# Side-chain choices at an antibody interface with hemerythrin

The starting design was an antibody Fv lying across the helices of a hemerythrin from Gammaproteobacteria. Nothing was measured in a lab: every structure and outcome here was computed. Numbering is sequential along each chain.

Target: MSEDFLELPVAFMNADHAEFVQALAELEQLLESGDTAAVGPAFERLLEHTREHFGREEAAMEQIQFPPYRAHKGEHERVLGVMEQILAQWQAAPDSERMQGYIEDMRGWFHQHLDTMDRVTSVWLARNGIE

Starting Fv: VH: QVQLKESGPGLVAPSQSLSITCTVSGFSMNILRMSWIRQPPGKGLEWLGVIRVFFEDDYNSAFLSRLSISKDNSKSQVFLKMNSLQTDDTAIYYCVRLRSERLLVWGAGTTVTVSS VL: DVLMTQTPLSLPVSLGDQASISCRSSQSLLYFDGKNYLEWYLQKPGQSPQLLIYKASNRLSGVPDRFSGSGSGTDFTLKINRVEAEDLGLYYCFQAVKYPYTFGGGTKLEIK

Predicted complex (target, then binder):
């Protein structure tokens, strides 16, 4: 078995998580290179992916009547709210240092979320035959 | 130029609480990501936690029950508070600017000795 | 927690020698983006630690090219091609993949 902490027993979650990480890396590269015109559109794509990603997890949790569903969904809603605020602030007044801080915070949140809520959820989903 | 300066109590009795202040200059508090790290005498470095801009702070689980990190943006200060001190909490305490998972700017550290 | 094991604990050298320090992690440090989030720090006597190498092999701007990092997964190495007096001190590896972030136990680079 791989020692990669990204491996959960549910394949669609692993795929969504990999895409999320790649999208964050792309955003960071755009900021580092100074390509600020591309940052907004890239963040919009990340936000749309994240909505779809969270939606898939929530639908799966709902299907199995996952007991911690409300706590997990609530965290997703909070994160989407922060992301929407970040995008709006960027569109009104681009600030590369502030966006870099968001990306770093999102990466830290993702690590914790994957290792806590997503890991528990994925075990329950796998037990109920969801892939 | 970013500068970080820790100030703390120096000597603290066992079972008491520790409060350390990190004063930040040359950098905006509203984008500051920062970690607290300590170094016990003759031992290695130990990560205590991170304060974030837009998400919940995270703590080393070994300290979760007795450690809190907070900030006051108007004073350009970050705080470390630790309860129930014991002698093995004696260490140099550092505040450190974190960027892209790199510990880029370290304060000089403040020594805290826990002794009766 | 990810355990970081450094060897040797003490590394006596003569100036001009090549020095090599090993860091082994209990879990892979390879992140989703294909990069290994392993860092090397130097703490000179009486100073705070300073970053030398990030993402296993990238030198921070201003770090001399006699420092090089290599490795992947769980095994990493820091090499100093020709040790100078300013290189003496404590070296730490650090993983930034999983909370709590953790350091190796340190390697003291010192004169024979």

Heavy-chain R33 and R99 paired with an acidic stretch of the target (E97, E104 and D105), while heavy-chain F54 and F55 lay against target V82, Y102, M106 and W109. Light-chain Y31 reached target H111, and light-chain F32 occupied a nonpolar patch around target L6, V21 and F110. Each mutant was built on the best design so far, the incumbent, and compared with it.

## CDR-H2 beside target D105

With heavy-chain R to Q at position 52, predicted binding was far weaker than for the starting design. The arginine had rested against target D105 and G108, whereas the mutant could not be placed reliably. Losing a long, positive side chain beside an acidic surface may have been the cause.

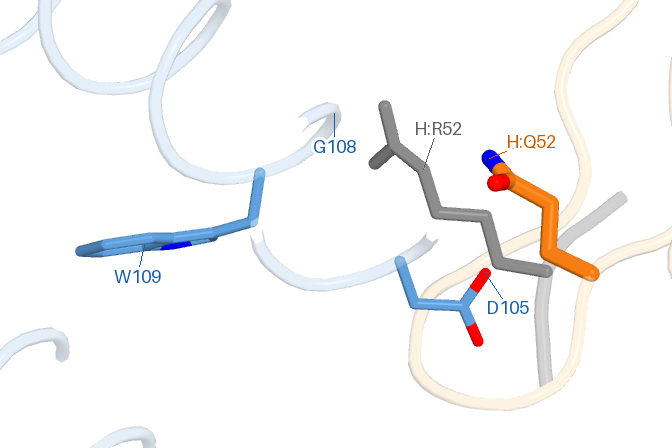
Heavy-chain R to Q at position 52, with the old side chain gray, the new one orange, and target D105, G108 and W109 blue. Here and below, any dashes link polar atoms that lie close in one sampled model; the description keeps to bonds found in a majority of the models.

## The light-chain loops around target V21 and H111

With light-chain F to L at position 32, the Fv was predicted to bind more tightly, and this mutant became the incumbent. Leucine kept target L6 and V21, gave up H17, F110 and L114, and made a backbone hydrogen bond to target Q22. Light-chain K98 traded its salt bridge with target D115 for contact with target F5. A smaller hydrophobe may have let the loop settle more comfortably.

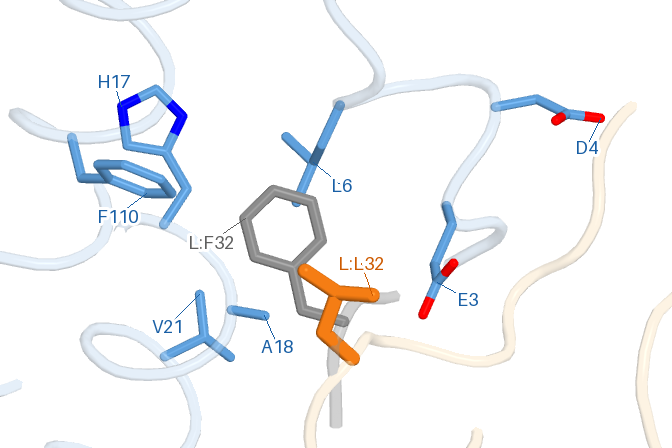
Light-chain F to L at position 32, among target L6, H17, V21 and F110.

In the mutant with light-chain L to R at position 32, modelled recognition was far poorer than the incumbent's. No dependable pose emerged, but leucine's partners, target L6 and V21, offered nothing to compensate a charge, which probably made arginine a poor fit.

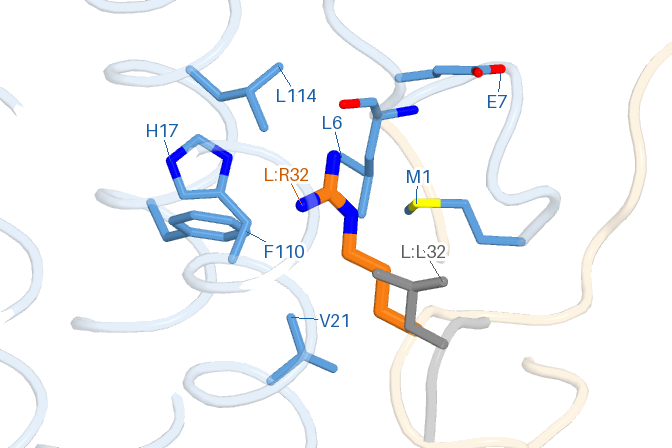
Light-chain L to R at position 32, overlaid on the incumbent's pose near target L6, V21 and F110.

With light-chain L to V at position 29, V to L at position 97 and K to Y at position 98, predicted binding was about the same, so the incumbent stayed. Position 29 had no lasting contact either way. The new leucine's backbone hydrogen-bonded to target H111, which valine had only grazed, and tyrosine touched H111 as well as lysine's partner, target F5. The extra contacts brought no net benefit.

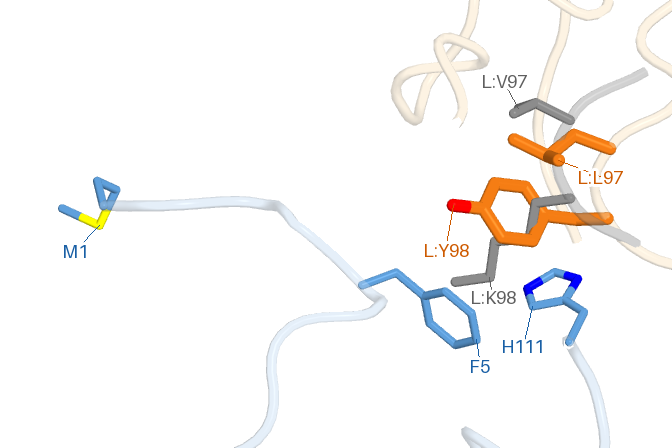
Light-chain V to L at position 97 and K to Y at position 98, beside target M1, F5 and H111.

With heavy-chain I to L at position 31, plus light-chain L to A at position 32 and D to E at position 33, the Fv was predicted to bind far less tightly. The isoleucine had touched target R98, and the aspartate had skimmed target V21, Q22 and A25. The mutant had no trustworthy placement. Alanine may have been too small for the nonpolar patch, though its effect was not isolated.

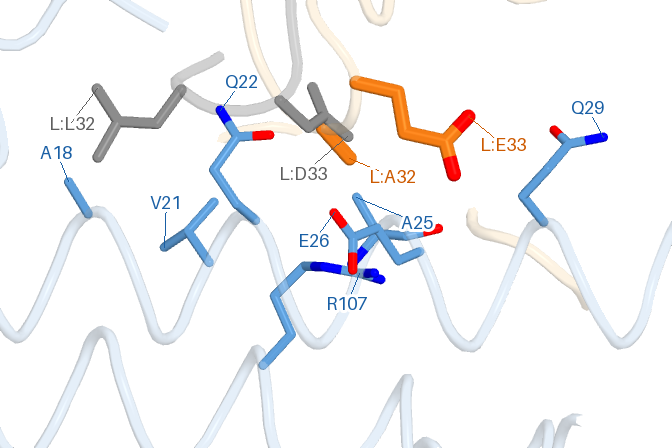
Light-chain L to A at position 32 and D to E at position 33, overlaid on the incumbent's pose near target V21, Q22 and A25.

## The heavy-chain loops along target Y102 to W109

In the mutant with heavy-chain F to E at position 54, D to Y at position 58 and E to S at position 101, modelled recognition improved, and all three substitutions were carried forward. The phenylalanine had spread over target I86, R98, G101, Y102 and D105. Glutamate lay against target V82 and Y102, with backbone hydrogen bonds to R78 and D105. Tyrosine leaned on target Q112, which the shorter aspartate had scarcely reached. Serine replaced a salt bridge to target R107 with a hydrogen bond and added a backbone bond to target E104. The gain could be assigned only to the group.

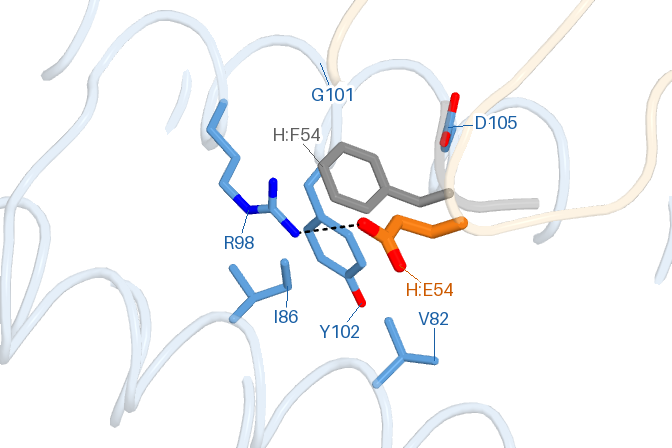
Heavy-chain F to E at position 54, among target V82, I86, R98, Y102 and D105.

With heavy-chain F to D at position 55 and S to K at position 100, plus light-chain Y to L at position 101, predicted binding was far weaker. Aspartate formed a salt bridge with target R78 but abandoned Y102, M106 and W109. Lysine paired with target E32 at the cost of serine's hydrogen bonds to target E28, Q100 and E104. Leucine lost tyrosine's faint contact with target E104, and the whole pose shifted. The new charge pairs apparently could not repay the lost fit.

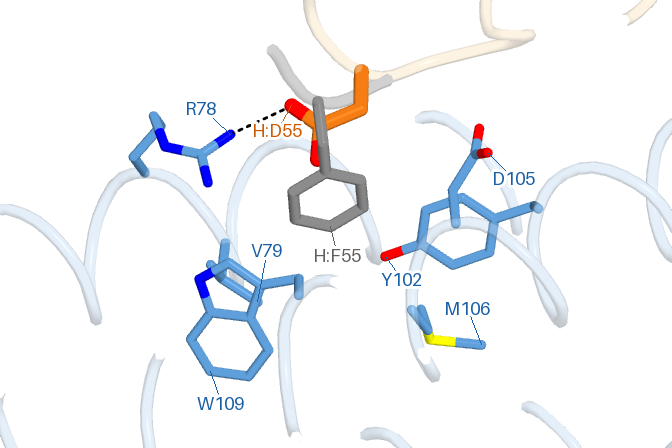
Heavy-chain F to D at position 55, facing target R78, D105, M106 and W109.

With heavy-chain F to L at position 55 alone, the Fv was predicted to bind less tightly. Leucine retained target D105 and W109 but no longer reached R78, Y102 or M106. Hydrophobicity by itself seemed insufficient here, probably because the broad aromatic ring covered more of the surface.

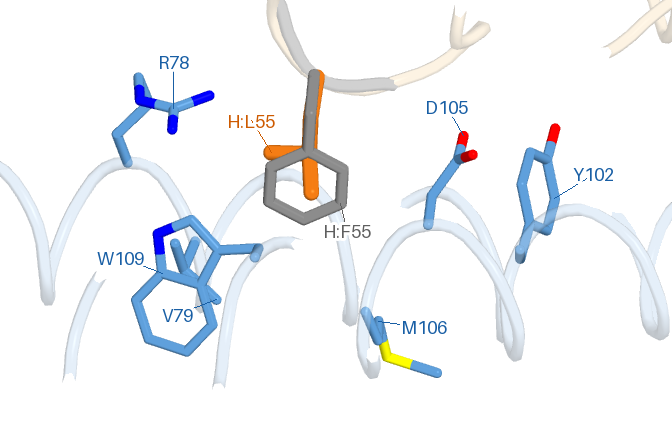
Heavy-chain F to L at position 55, facing target R78, Y102, M106 and W109.

## Both chains around target R107 to Q112

In the mutant with light-chain Y to D at position 31, modelled recognition was greatly improved, making it the incumbent. Tyrosine had lain against target L6, V21 and H111. Aspartate preserved the hydrogen bond to H111 and added a salt bridge with target R107. Light-chain Q27, L32 and Y37 also gained contact with target F5, H17 and R107, respectively. Both the complementary charge and a closer seating of the loop may have contributed.

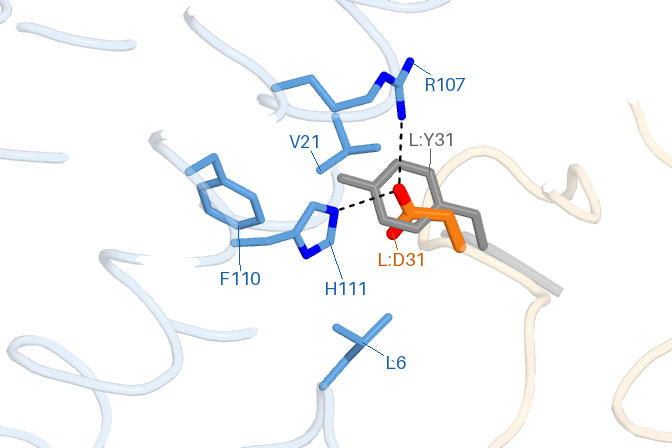
Light-chain Y to D at position 31, near target L6, V21, R107 and H111.

With heavy-chain R to E at position 52 and F to M at position 55, plus light-chain D to L at position 31, predicted binding was far weaker, and no reliable pose was found. The substitutions put an acid where arginine had met target D105 and Q112, removed the ring against target W109, and took away the polar partner of target R107 and H111. Any of these could have hurt.

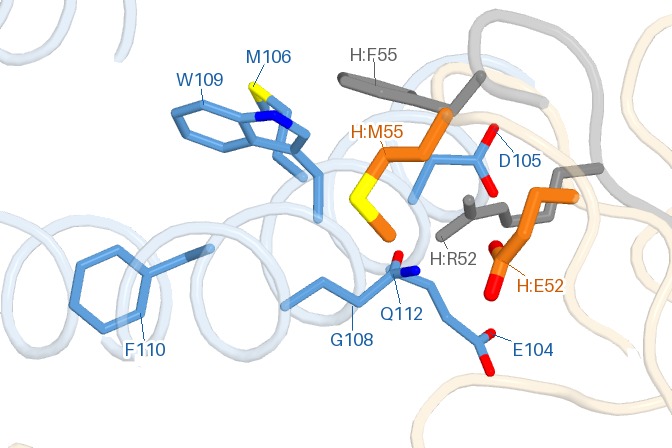
Heavy-chain R to E at position 52 and F to M at position 55, overlaid on the incumbent's pose near target D105, W109 and Q112.

With heavy-chain F to M at position 55, plus light-chain S to M at position 28 and Y to W at position 99, the Fv was expected to bind far less tightly. Light-chain M28 engaged target E3 more closely than serine had, and tryptophan added target W109 to tyrosine's contacts with G108 and Q112. However, heavy-chain M55 lost target R78, and heavy-chain R52 lost its hydrogen bond to target Q112. Disturbing CDR-H2 may have outweighed the additions.

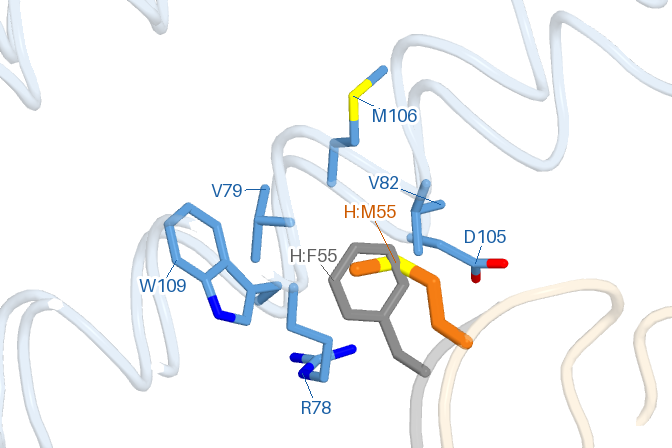
Heavy-chain F to M at position 55, beside target R78, D105, M106 and W109.

## The light-chain contacts with target A25, R107 and Q112

In the mutant with light-chain Y to V at position 37, modelled recognition was far poorer. Tyrosine had rested against target R107, whereas valine made no consistent contact, and light-chain Q27 also came away from target F5. Valine was probably too short to support the arginine.

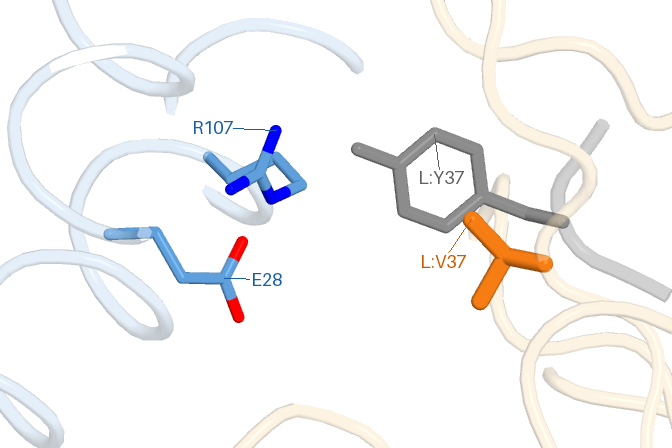
Light-chain Y to V at position 37, near target E28 and R107.

With light-chain Y to E at position 99, predicted binding was about the same, and the substitution was not kept. Packing against target G108 and Q112 gave way to a backbone hydrogen bond with Q112. Heavy-chain R52 meanwhile exchanged its bond to Q112 for a salt bridge with target D105, so gains and losses may have cancelled.

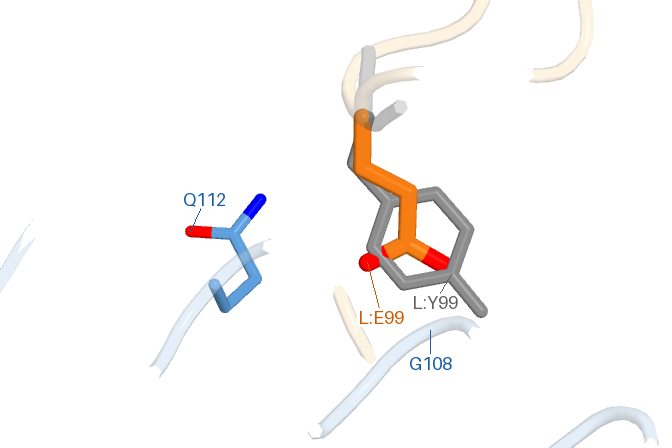
Light-chain Y to E at position 99, beside target G108 and Q112.

With light-chain L to I at position 30, D to Y at position 33 and Y to I at position 99, the Fv was predicted to bind far less tightly. The new tyrosine extended beyond target V21 and A25 to L24, E28 and R107. The isoleucines lost a glancing contact with target L6 and the packing against target G108 and Q112, while heavy-chain F55 lost target R78. Extra bulk at position 33 might have unsettled the interface, but no single cause could be separated.

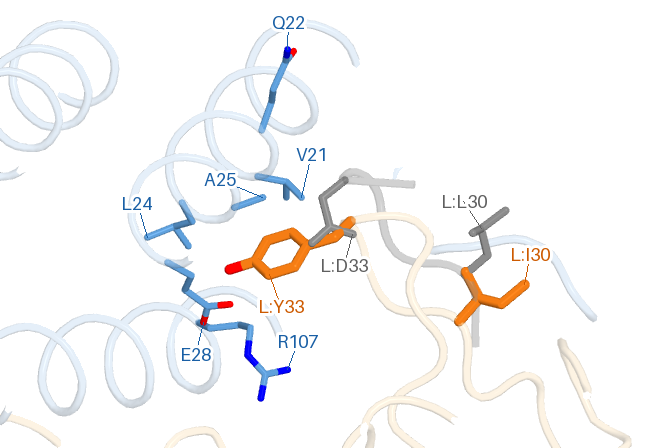
Light-chain D to Y at position 33 and L to I at position 30, with target V21, L24, A25, E28 and R107.

In the mutant with only light-chain D to L at position 33, modelled recognition was far poorer. Contact moved from target V21 and A25 to A25 and E26. Across the interface, heavy-chain E54 lost its backbone bond to target D105, and heavy-chain F55 again lost target R78. This suggested that a larger, nonpolar residue here altered how both chains sat.

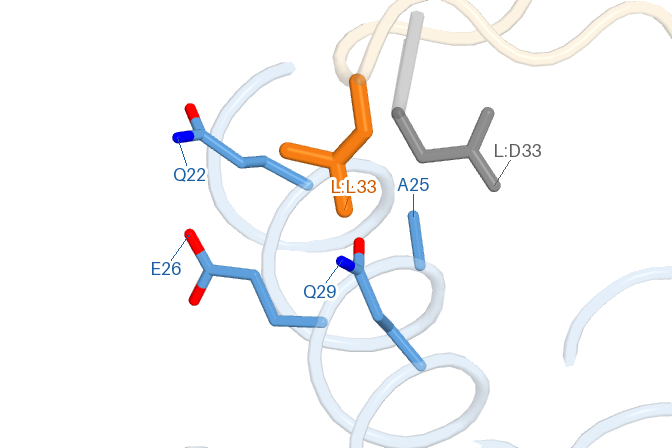
Light-chain D to L at position 33, with the incumbent overlaid on the mutant's pose near target Q22, A25, E26 and Q29.

With light-chain Y to R at position 37, predicted binding was about level with the incumbent, which was retained. Arginine still lay against target R107, but brought a like charge close, and light-chain D31 lost its salt bridge to R107. The contacts did not fully explain this tolerance, although the comparison with valine suggested that reach mattered more than charge.

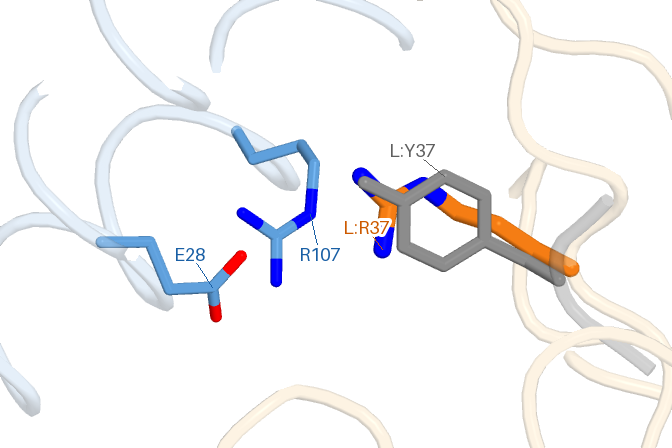
Light-chain Y to R at position 37, near target E28 and R107.

## The whole interface

The best design combined heavy-chain E54, Y58 and S101 with light-chain D31 and L32. It had a confidently modelled interface and was predicted to bind far better than the start.

Final Fv: VH: QVQLKESGPGLVAPSQSLSITCTVSGFSMNILRMSWIRQPPGKGLEWLGVIRVEFEDYYNSAFLSRLSISKDNSKSQVFLKMNSLQTDDTAIYYCVRLRSSRLLVWGAGTTVTVSS VL: DVLMTQTPLSLPVSLGDQASISCRSSQSLLDLDGKNYLEWYLQKPGQSPQLLIYKASNRLSGVPDRFSGSGSGTDFTLKINRVEAEDLGLYYCFQAVKYPYTFGGGTKLEIK

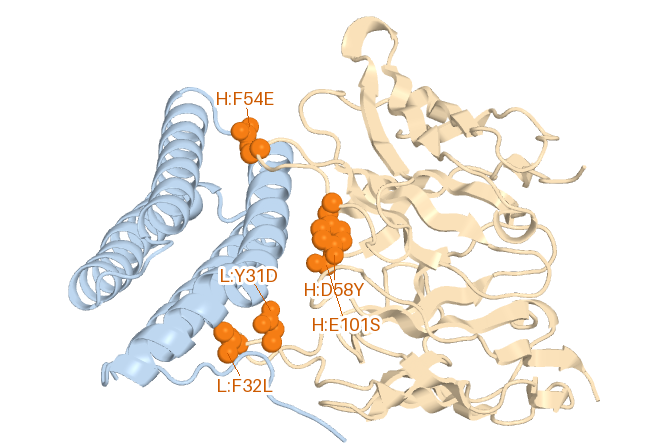
The final complex, with the target pale blue, the Fv pale orange and the side chains that differ from the start as orange spheres.

On the heavy-chain side, the predictions favored arginine at position 52 beside target D105 and phenylalanine at position 55 against target R78, M106 and W109. Glutamine and leucine, respectively, fell short. Heavy-chain E54, Y58 and S101 were favored as a set.

On the light-chain side, they favored a small acid at position 31 facing target R107 and H111, a medium hydrophobe at position 32 in the patch around target V21, aspartate at position 33, and a side chain at position 37 long enough to reach target R107. Light-chain positions 97 to 99 tolerated some changes without benefit.

The predictions argued against arginine in the nonpolar patch, bulky replacements at light-chain position 33, and short ones at light-chain position 37. They also gave no reward for new contacts or salt bridges that came at the expense of the packing around heavy-chain F55.